# Side-chain swaps in a minibinder against ribonuclease P protein

The target is the ribonuclease P protein component from Candidatus Firestonebacteria.

Target sequence: MIDSLTSNEVKKLFEKGKRIRGRDISLIIGESGSGHFRFAVLPAKVKPAVKRNAVRRAVREAVRNLREELPKKKTAAIITSEKILKKSKEEILSIVKKMFTESGLL

Starting binder: QEFMAGLSEEEALEELFQMFADRYIDILDYFDENGEPNPDNPPPFPGMSYEEIMEQLSRVFARFLDELEEQQ

Predicted starting complex, target first:
């Protein structure tokens, strides 16, 4: 998947990533060697695969709407919960945009 | 049956990262927004700061990733 992290990018996130805590999502920001913004959505504490995939789809859509503004040399892990599914598409986009702006990705 | 290098690596990487996310959230609940221990949910690691616990978690998961790659 184009928005999936490589094993090397995951290692860099674990070792050197900048960790940013948020109310609805949390971020770990790292460096990319691919020339594209790459990211992974991590549905924390979500056991059913169907719900995990729903969380991933919802957050990925929000990130894709910001694609043209995102830095080409950064990676991110986006950690959230199934509670994000209670929010509208517009609310999720606002949450992601605000968090990305506060973290310096935007 | 699975291709260990291709499909197994991607699935294993996702599972590892998911385990990390679960632990990351648990650790966030031990501390308030200032990084001080939460008195209502104290960390089981006496004497360790938020940053020290997160660094240890990150190193453990980086080692798991290295071990996973060696098995491939």
């Amino acid at each position: 998947m184009i928005d999936s992290l490589t094993s090397n990018e995951v290692k860099k996130l674990f070792e050197k990533g900048k960790r940013i805590r948020g109310r609805d999502i949390s971020l770990i920001i790292g460096e990319s060697g691919s020339g594209h913004f790459r990211f992974a959505v991590l549905p924390a504490k979500v056991k059913p695969a169907v719900k995990r995939n729903a969380v991933r789809r919802a957050v990925r859509e929000a990130v894709r709407n910001l694609r043209e503004e995102l830095p080409k040399k950064k990676t991110a892990a986006i950690i959230t919960s199934e509670k994000i599914l209670k929010k509208s598409k517009e609310e999720i986009l606002s949450i992601v945009k605000k968090m990305f702006t506060e973290s310096g990705l935007l | 049956q699975e291709f260990m290098a291709g499909l197994s690596e991607e699935e294993a990487l996702e599972e590892l990262f998911q385990m990390f996310a679960d632990r990351y959230i648990d650790i966030l609940d031990y501390f308030d927004e200032n990084g001080e221990p939460n008195p209502d949910n104290p960390p089981p690691f006496p004497g360790m700061s938020y940053e020290e616990i997160m660094e240890q978690l990150s190193r453990v998961f980086a080692r798991f990733l290295d071990e996973l790659e060696e098995q491939q």

All structures and binding effects described here were predicted by computer, not measured in a lab.

## The two helices and the target's F14 and L42

The first mutant combined A21G in the binder's helix 1 with S58N in helix 2. A21 had rested against target L42, while S58 had touched target F14 and hydrogen bonded to its backbone. The mutant was predicted to bind far worse than its parent, the starting design, and had no reliable binding pose. Glycine removes a methyl group and tends to loosen a helix, which may have mattered, but the two swaps could not be separated.

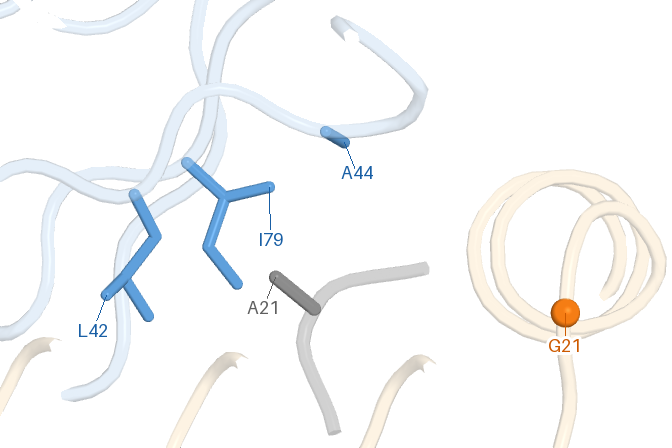
A21G laid onto the parent's pose near target L42, A44 and I79, with the old side chain gray, the new one orange and target residues blue. Dashes in these pictures mark polar contacts in a single prediction; some don't hold up in repeat predictions, and the text doesn't count them.

Next came F17D and Y24Q, both in helix 1. F17 had sat among the target's L5, V10, F14, A40, L42 and A77, and Y24 had lain against target S26 and I79. This pair was predicted to be very damaging, leaving the pose uncertain. Burying a carboxylate among nonpolar side chains is costly, so D17 was a likely culprit, though losing the ring at 24 could have contributed.

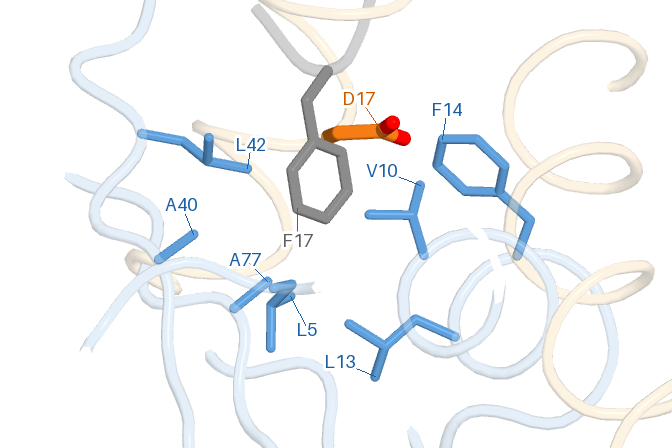
F17D placed on the parent's pose, with target L5, V10, F14, A40, L42 and A77.

S58D, on its own, replaced the serine that bonded to the backbone of target F14. It was predicted to be tolerated, with no clear change in binding, and was not kept. D58 formed a salt bridge with target R19, but the F14 contacts disappeared, as did a hydrogen bond from binder E69 to target S7. The gains and losses probably offset each other.

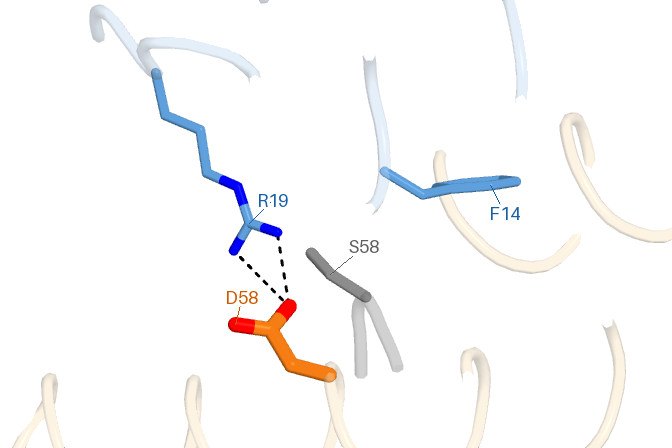
S58D shown with target F14 and R19.

A21M and M54L changed the alanine beside target L42 and a helix 2 methionine that leaned on target R19. The mutant was predicted to bind more weakly, and its placement was unclear. Methionine may have been too long for position 21, or leucine less able to follow the arginine side chain.

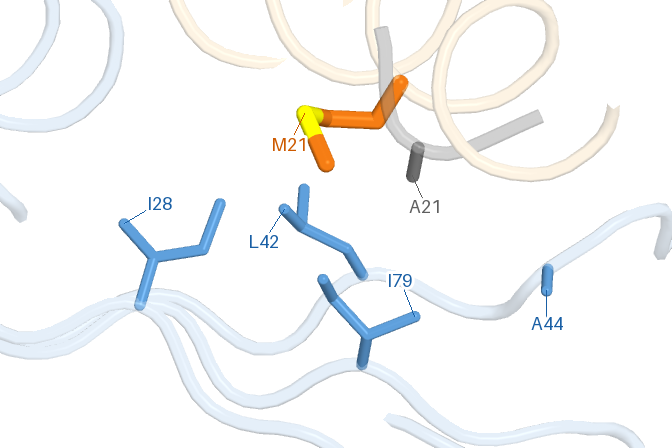
A21M alongside target I28, L42, A44 and I79.

## Helix 1, the connecting loop and their neighbors

F17L altered the phenylalanine in the target's nonpolar patch. It came with F31H in the binder's loop, where F31 had hydrogen bonded through its backbone to target R21. Together they were predicted to be advantageous, and this mutant became the parent.

L17 kept target V10, F14 and L42 but no longer reached L5, A40 or A77. H31 preserved the backbone bond, and binder Y24 picked up target I28. A smaller, still hydrophobic residue at 17 may have let the helix settle more comfortably, although neither swap was tested alone.

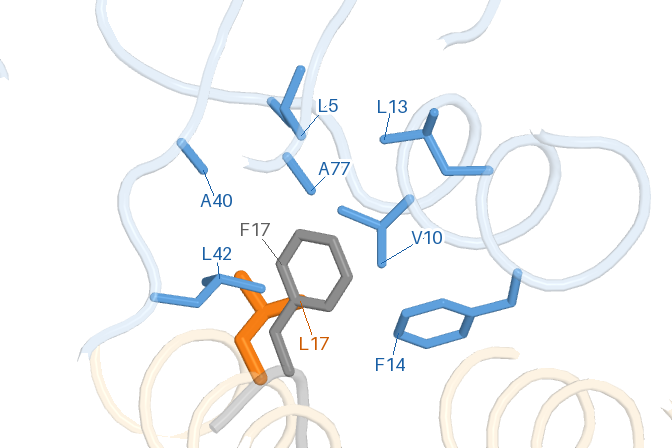
F17L among target L5, V10, F14, A40, L42 and A77.

The following mutant carried A21F and D66E. In the new parent, A21 touched target L42 and A44, and D66 in helix 2 made a salt bridge with target K11. It was predicted to bind much worse, with no dependable docking arrangement. Since glutamate retains the negative charge, a phenyl ring crowding an alanine-sized space seemed the more probable cause.

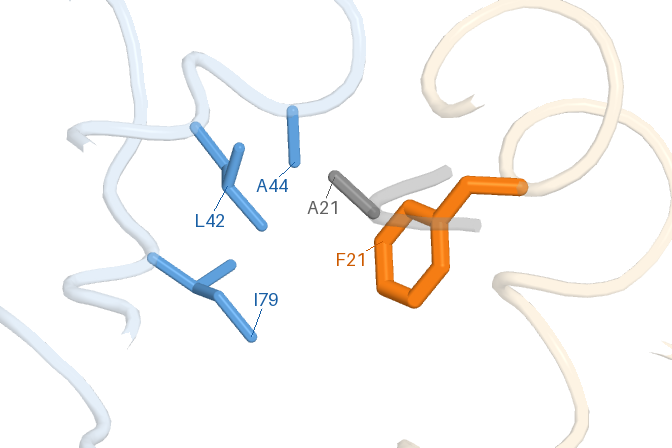
A21F overlaid on the parent's pose beside target L42, A44 and I79.

L17F restored the original ring where leucine had contacted target V10, F14 and L42, and D32G changed a loop residue that only grazed target R21. The combination was predicted to bind far more weakly, and no convincing pose emerged. The starting design had accommodated F17, so the ring alone was an incomplete explanation. Glycine may also have made the loop too flexible.

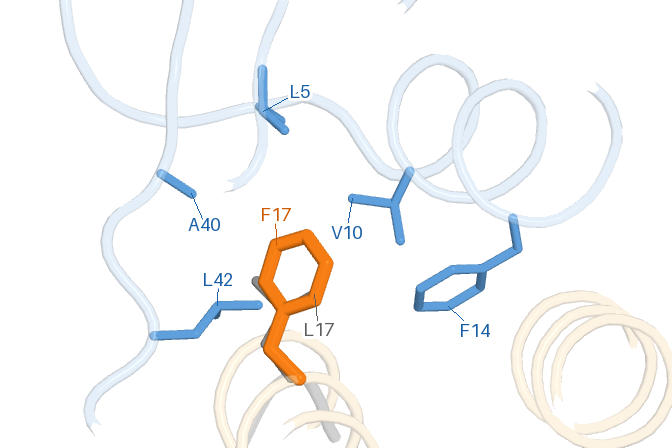
L17F with target L5, V10, F14, A40 and L42.

## Around target F14

F20W and F61M changed a phenylalanine on each binder helix. Both had pressed against target F14, and F20 also against target I28. These swaps were predicted to be severely damaging, and the complex could not be modelled with confidence. A bulkier ring on one side and a flexible chain on the other plausibly spoiled the fit around F14.

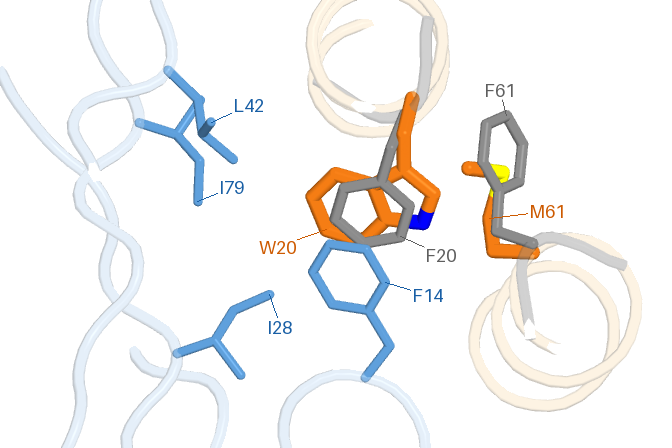
F20W and F61M near target F14, I28, L42 and I79.

A62I enlarged a helix 2 alanine that touched target K11 and E15. This mutant was predicted to bind far better and took over as the parent. I62 kept those neighbors and also reached target F14, while binder A21 lost contact with target A44. The isoleucine probably filled spare room between the F14 ring and the aliphatic stems of K11 and E15. Charged residues can offer useful nonpolar surface below their tips.

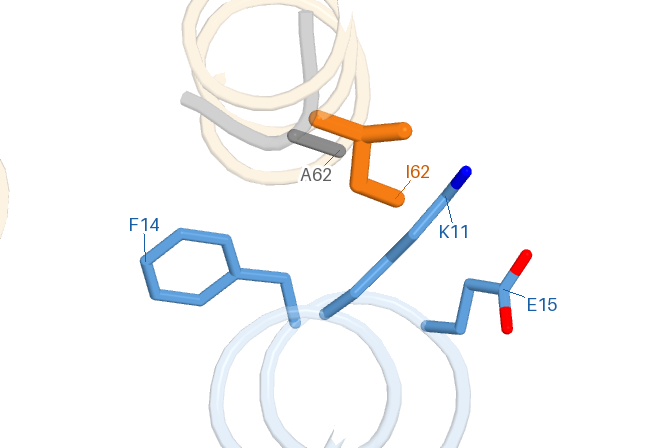
A62I next to target K11, F14 and E15.

## The target's strands and its R56 side

Y24F removed the hydroxyl from a binder ring that now lay over target R19, I28 and I79. Binding was predicted to stay about the same, so the parent was retained. F24 kept those contacts and added target S26. Elsewhere, binder A21 regained target A44, but binder R23 came close to the like-charged target K45. The hydroxyl appeared dispensable.

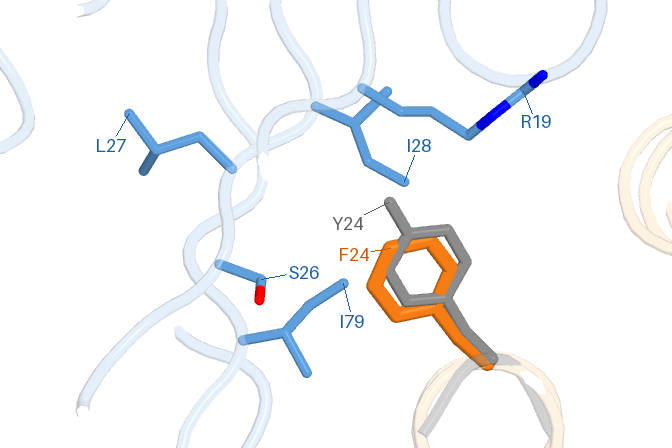
Y24F with target R19, S26, L27, I28 and I79.

E14Q neutralized a helix 1 glutamate. E14 had paired with target R56 in the starting design, but had no consistent partner in this parent. The swap was predicted to be tolerated without any real benefit, and was dropped. Q14 only brushed target V41, L42 and R56, so one loosely engaged side chain had apparently replaced another.

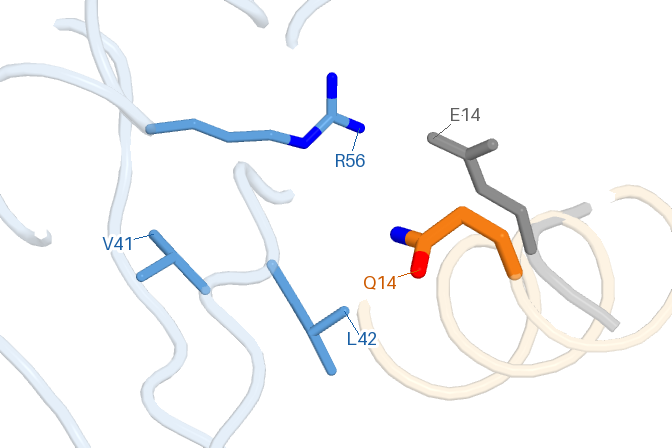
E14Q near target V41, L42 and R56.

## The loop and the surface around target L42

D32W and F61I came next. The backbone of binder D32 had hydrogen bonded to target R21, and F61 had rested on target F14. The mutant was predicted to bind much more weakly, and it docked in a different pose. There, W32 lay against target R19 and I61 touched target F14, L42 and A77. These contacts belonged to a rearranged complex, so they did not show that either residue suited the original site.

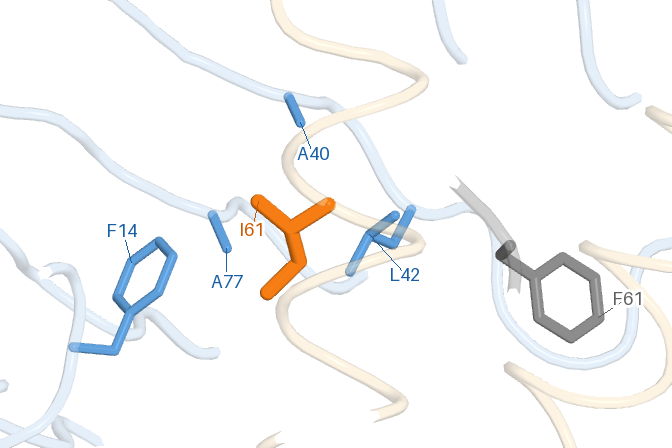
F61I with the parent binder laid onto the new pose, near target F14, A40, L42 and A77.

A21W was paired with L28D. A21 had contacted target L42, while binder L28 had both leaned on target R21 and bonded to it through the backbone. The pair was predicted to be highly damaging, with no trustworthy pose. Tryptophan was probably too large, and aspartate, despite complementing arginine's charge, would lack leucine's nonpolar surface.

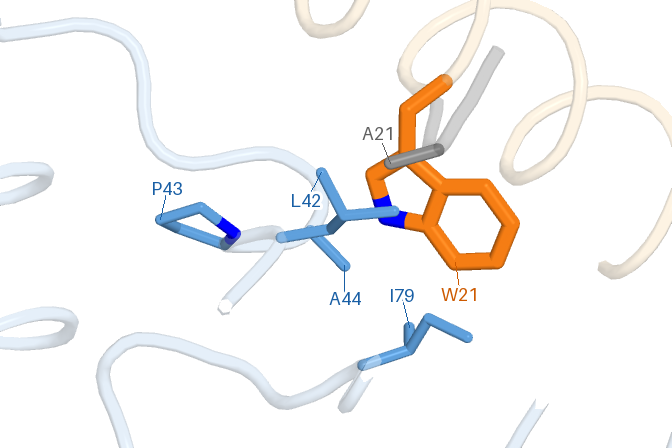
A21W beside target L42, P43, A44 and I79.

A21V changed only that alanine next to target L42. It was predicted to bind worse. V21 reached target A44 and I79 as well as L42, and binder F61 gained target V10. However, binder L13 lost target V10, F20 lost target I28, and Q18 lost its hydrogen bond to the backbone of target P43.

Those losses ran along helix 1, suggesting that even valine nudged it out of place. Together with the glycine, methionine, phenylalanine and tryptophan mutants, this pointed to a close fit for alanine, though only valine had been tested alone.

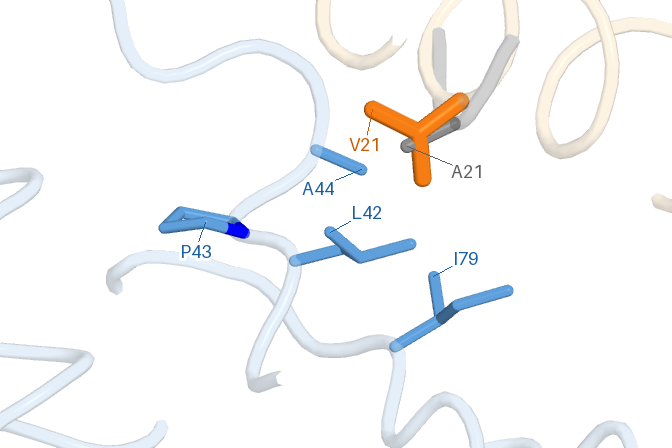
A21V with target L42, P43, A44 and I79.

## Along helix 1, from target S7 to K45

L13E and D26N changed opposite ends of helix 1's contact face. Binder L13 had sat against target S7 and V10, and D26 had formed a salt bridge with target K45. This mutant was predicted to bind more weakly. E13 made only glancing contact with S7 and V10, and N26 held K45 by a hydrogen bond instead. Binder Q18 also traded its P43 bond for contact with target R52. Less hydrophobic cover and a missing charge pair could each have hurt.

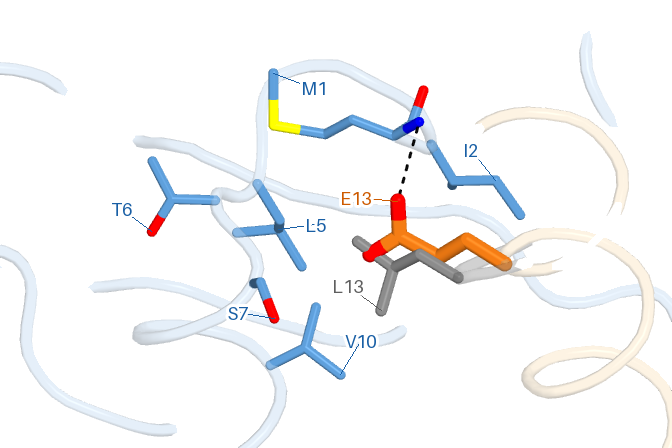
L13E near target M1, I2, L5, T6, S7 and V10.

Another mutant combined E14D with Y24F. Binder E14 had lacked a stable contact, and Y24 had covered target R19, I28 and I79. It was predicted to bind more tightly and became the parent.

D14 made a salt bridge with target R56, and F24 again added target S26. Binder Q18 left the target's P43 backbone to hydrogen bond with R52, while binder A21 regained target A44 and L13 lost target V10. Because Y24F alone had been neutral in the same parent, the gain likely came from E14D or from the combination. The shorter aspartate may have held its charge more steadily against R56.

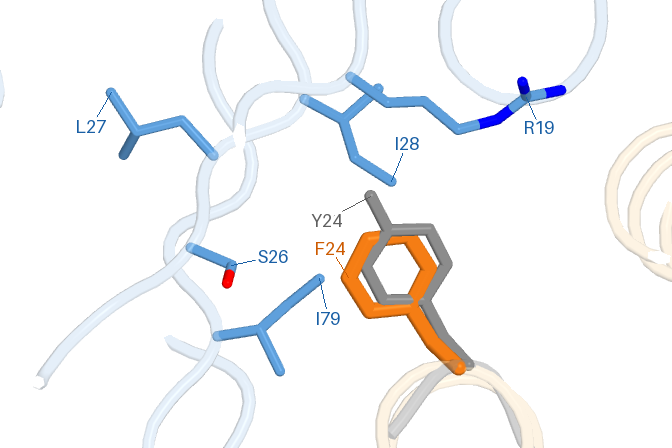
Y24F in the double mutant, with target R19, S26, L27, I28 and I79.

D22E and F24K were then made together. Binder D22 had touched target K45 and hydrogen bonded to its backbone, and F24 had spanned target R19, S26, I28 and I79. The mutant was predicted to bind far worse, and its position on the target was unresolved. Lysine would put a positive charge near R19 and strip the ring from the isoleucines, while the longer glutamate might have missed the backbone bond.

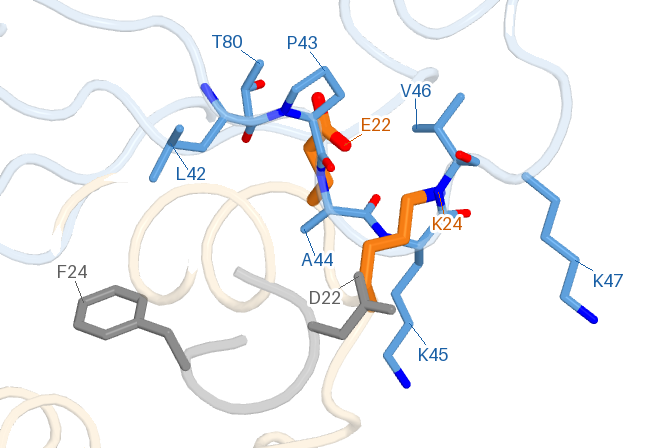
F24K and D22E laid onto the parent's pose, with target L42, P43, A44, K45, V46, K47 and T80.

## The whole interface

The best design was the parent produced by E14D and Y24F, which also carried F17L, F31H and A62I. It had a confidently modelled interface and was predicted to bind far better than the starting binder.

Final binder: QEFMAGLSEEEALDELLQMFADRFIDILDYHDENGEPNPDNPPPFPGMSYEEIMEQLSRVFIRFLDELEEQQ

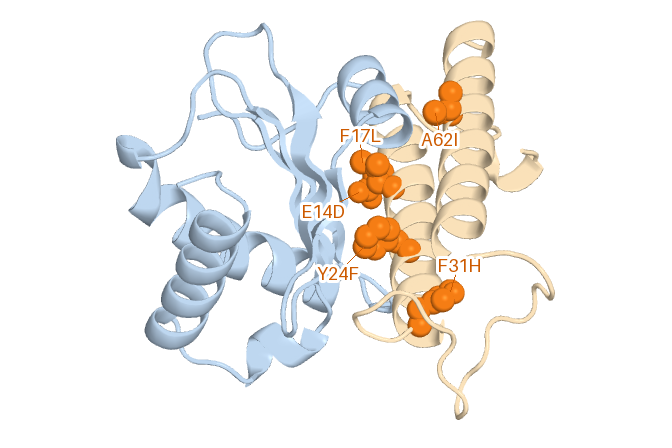
The final complex, with the target pale blue, the binder pale orange and side chains that differ from the start as orange spheres.

The predictions favored a well-fitted hydrophobic center. On the binder, that meant leucine at 17 against target V10 and L42, phenylalanines at 20 and 61 around target F14, and isoleucine at 62, the clearest single improvement. Alanine suited position 21 beside target L42, and either aromatic ring tried suited 24 over target I28 and I79.

Around that center, the favored design met the target's positive charges with acidic residues: binder D14 with R56, D26 with K45, E51 with R19, and D66 and E69 with K11. Binder L28, H31 and D32 held target R21 through backbone hydrogen bonds, and D22 bonded to the backbone of target K45.

The predictions argued against enlarging binder position 21. More tentatively, since those swaps came in pairs, they disfavored glycine at 21, charges at 13, 17, 24 or 28, and replacing F20, F61 or D32. Added contacts alone were a poor guide, as A21V and S58D showed: a new interaction could cost others that were already in place.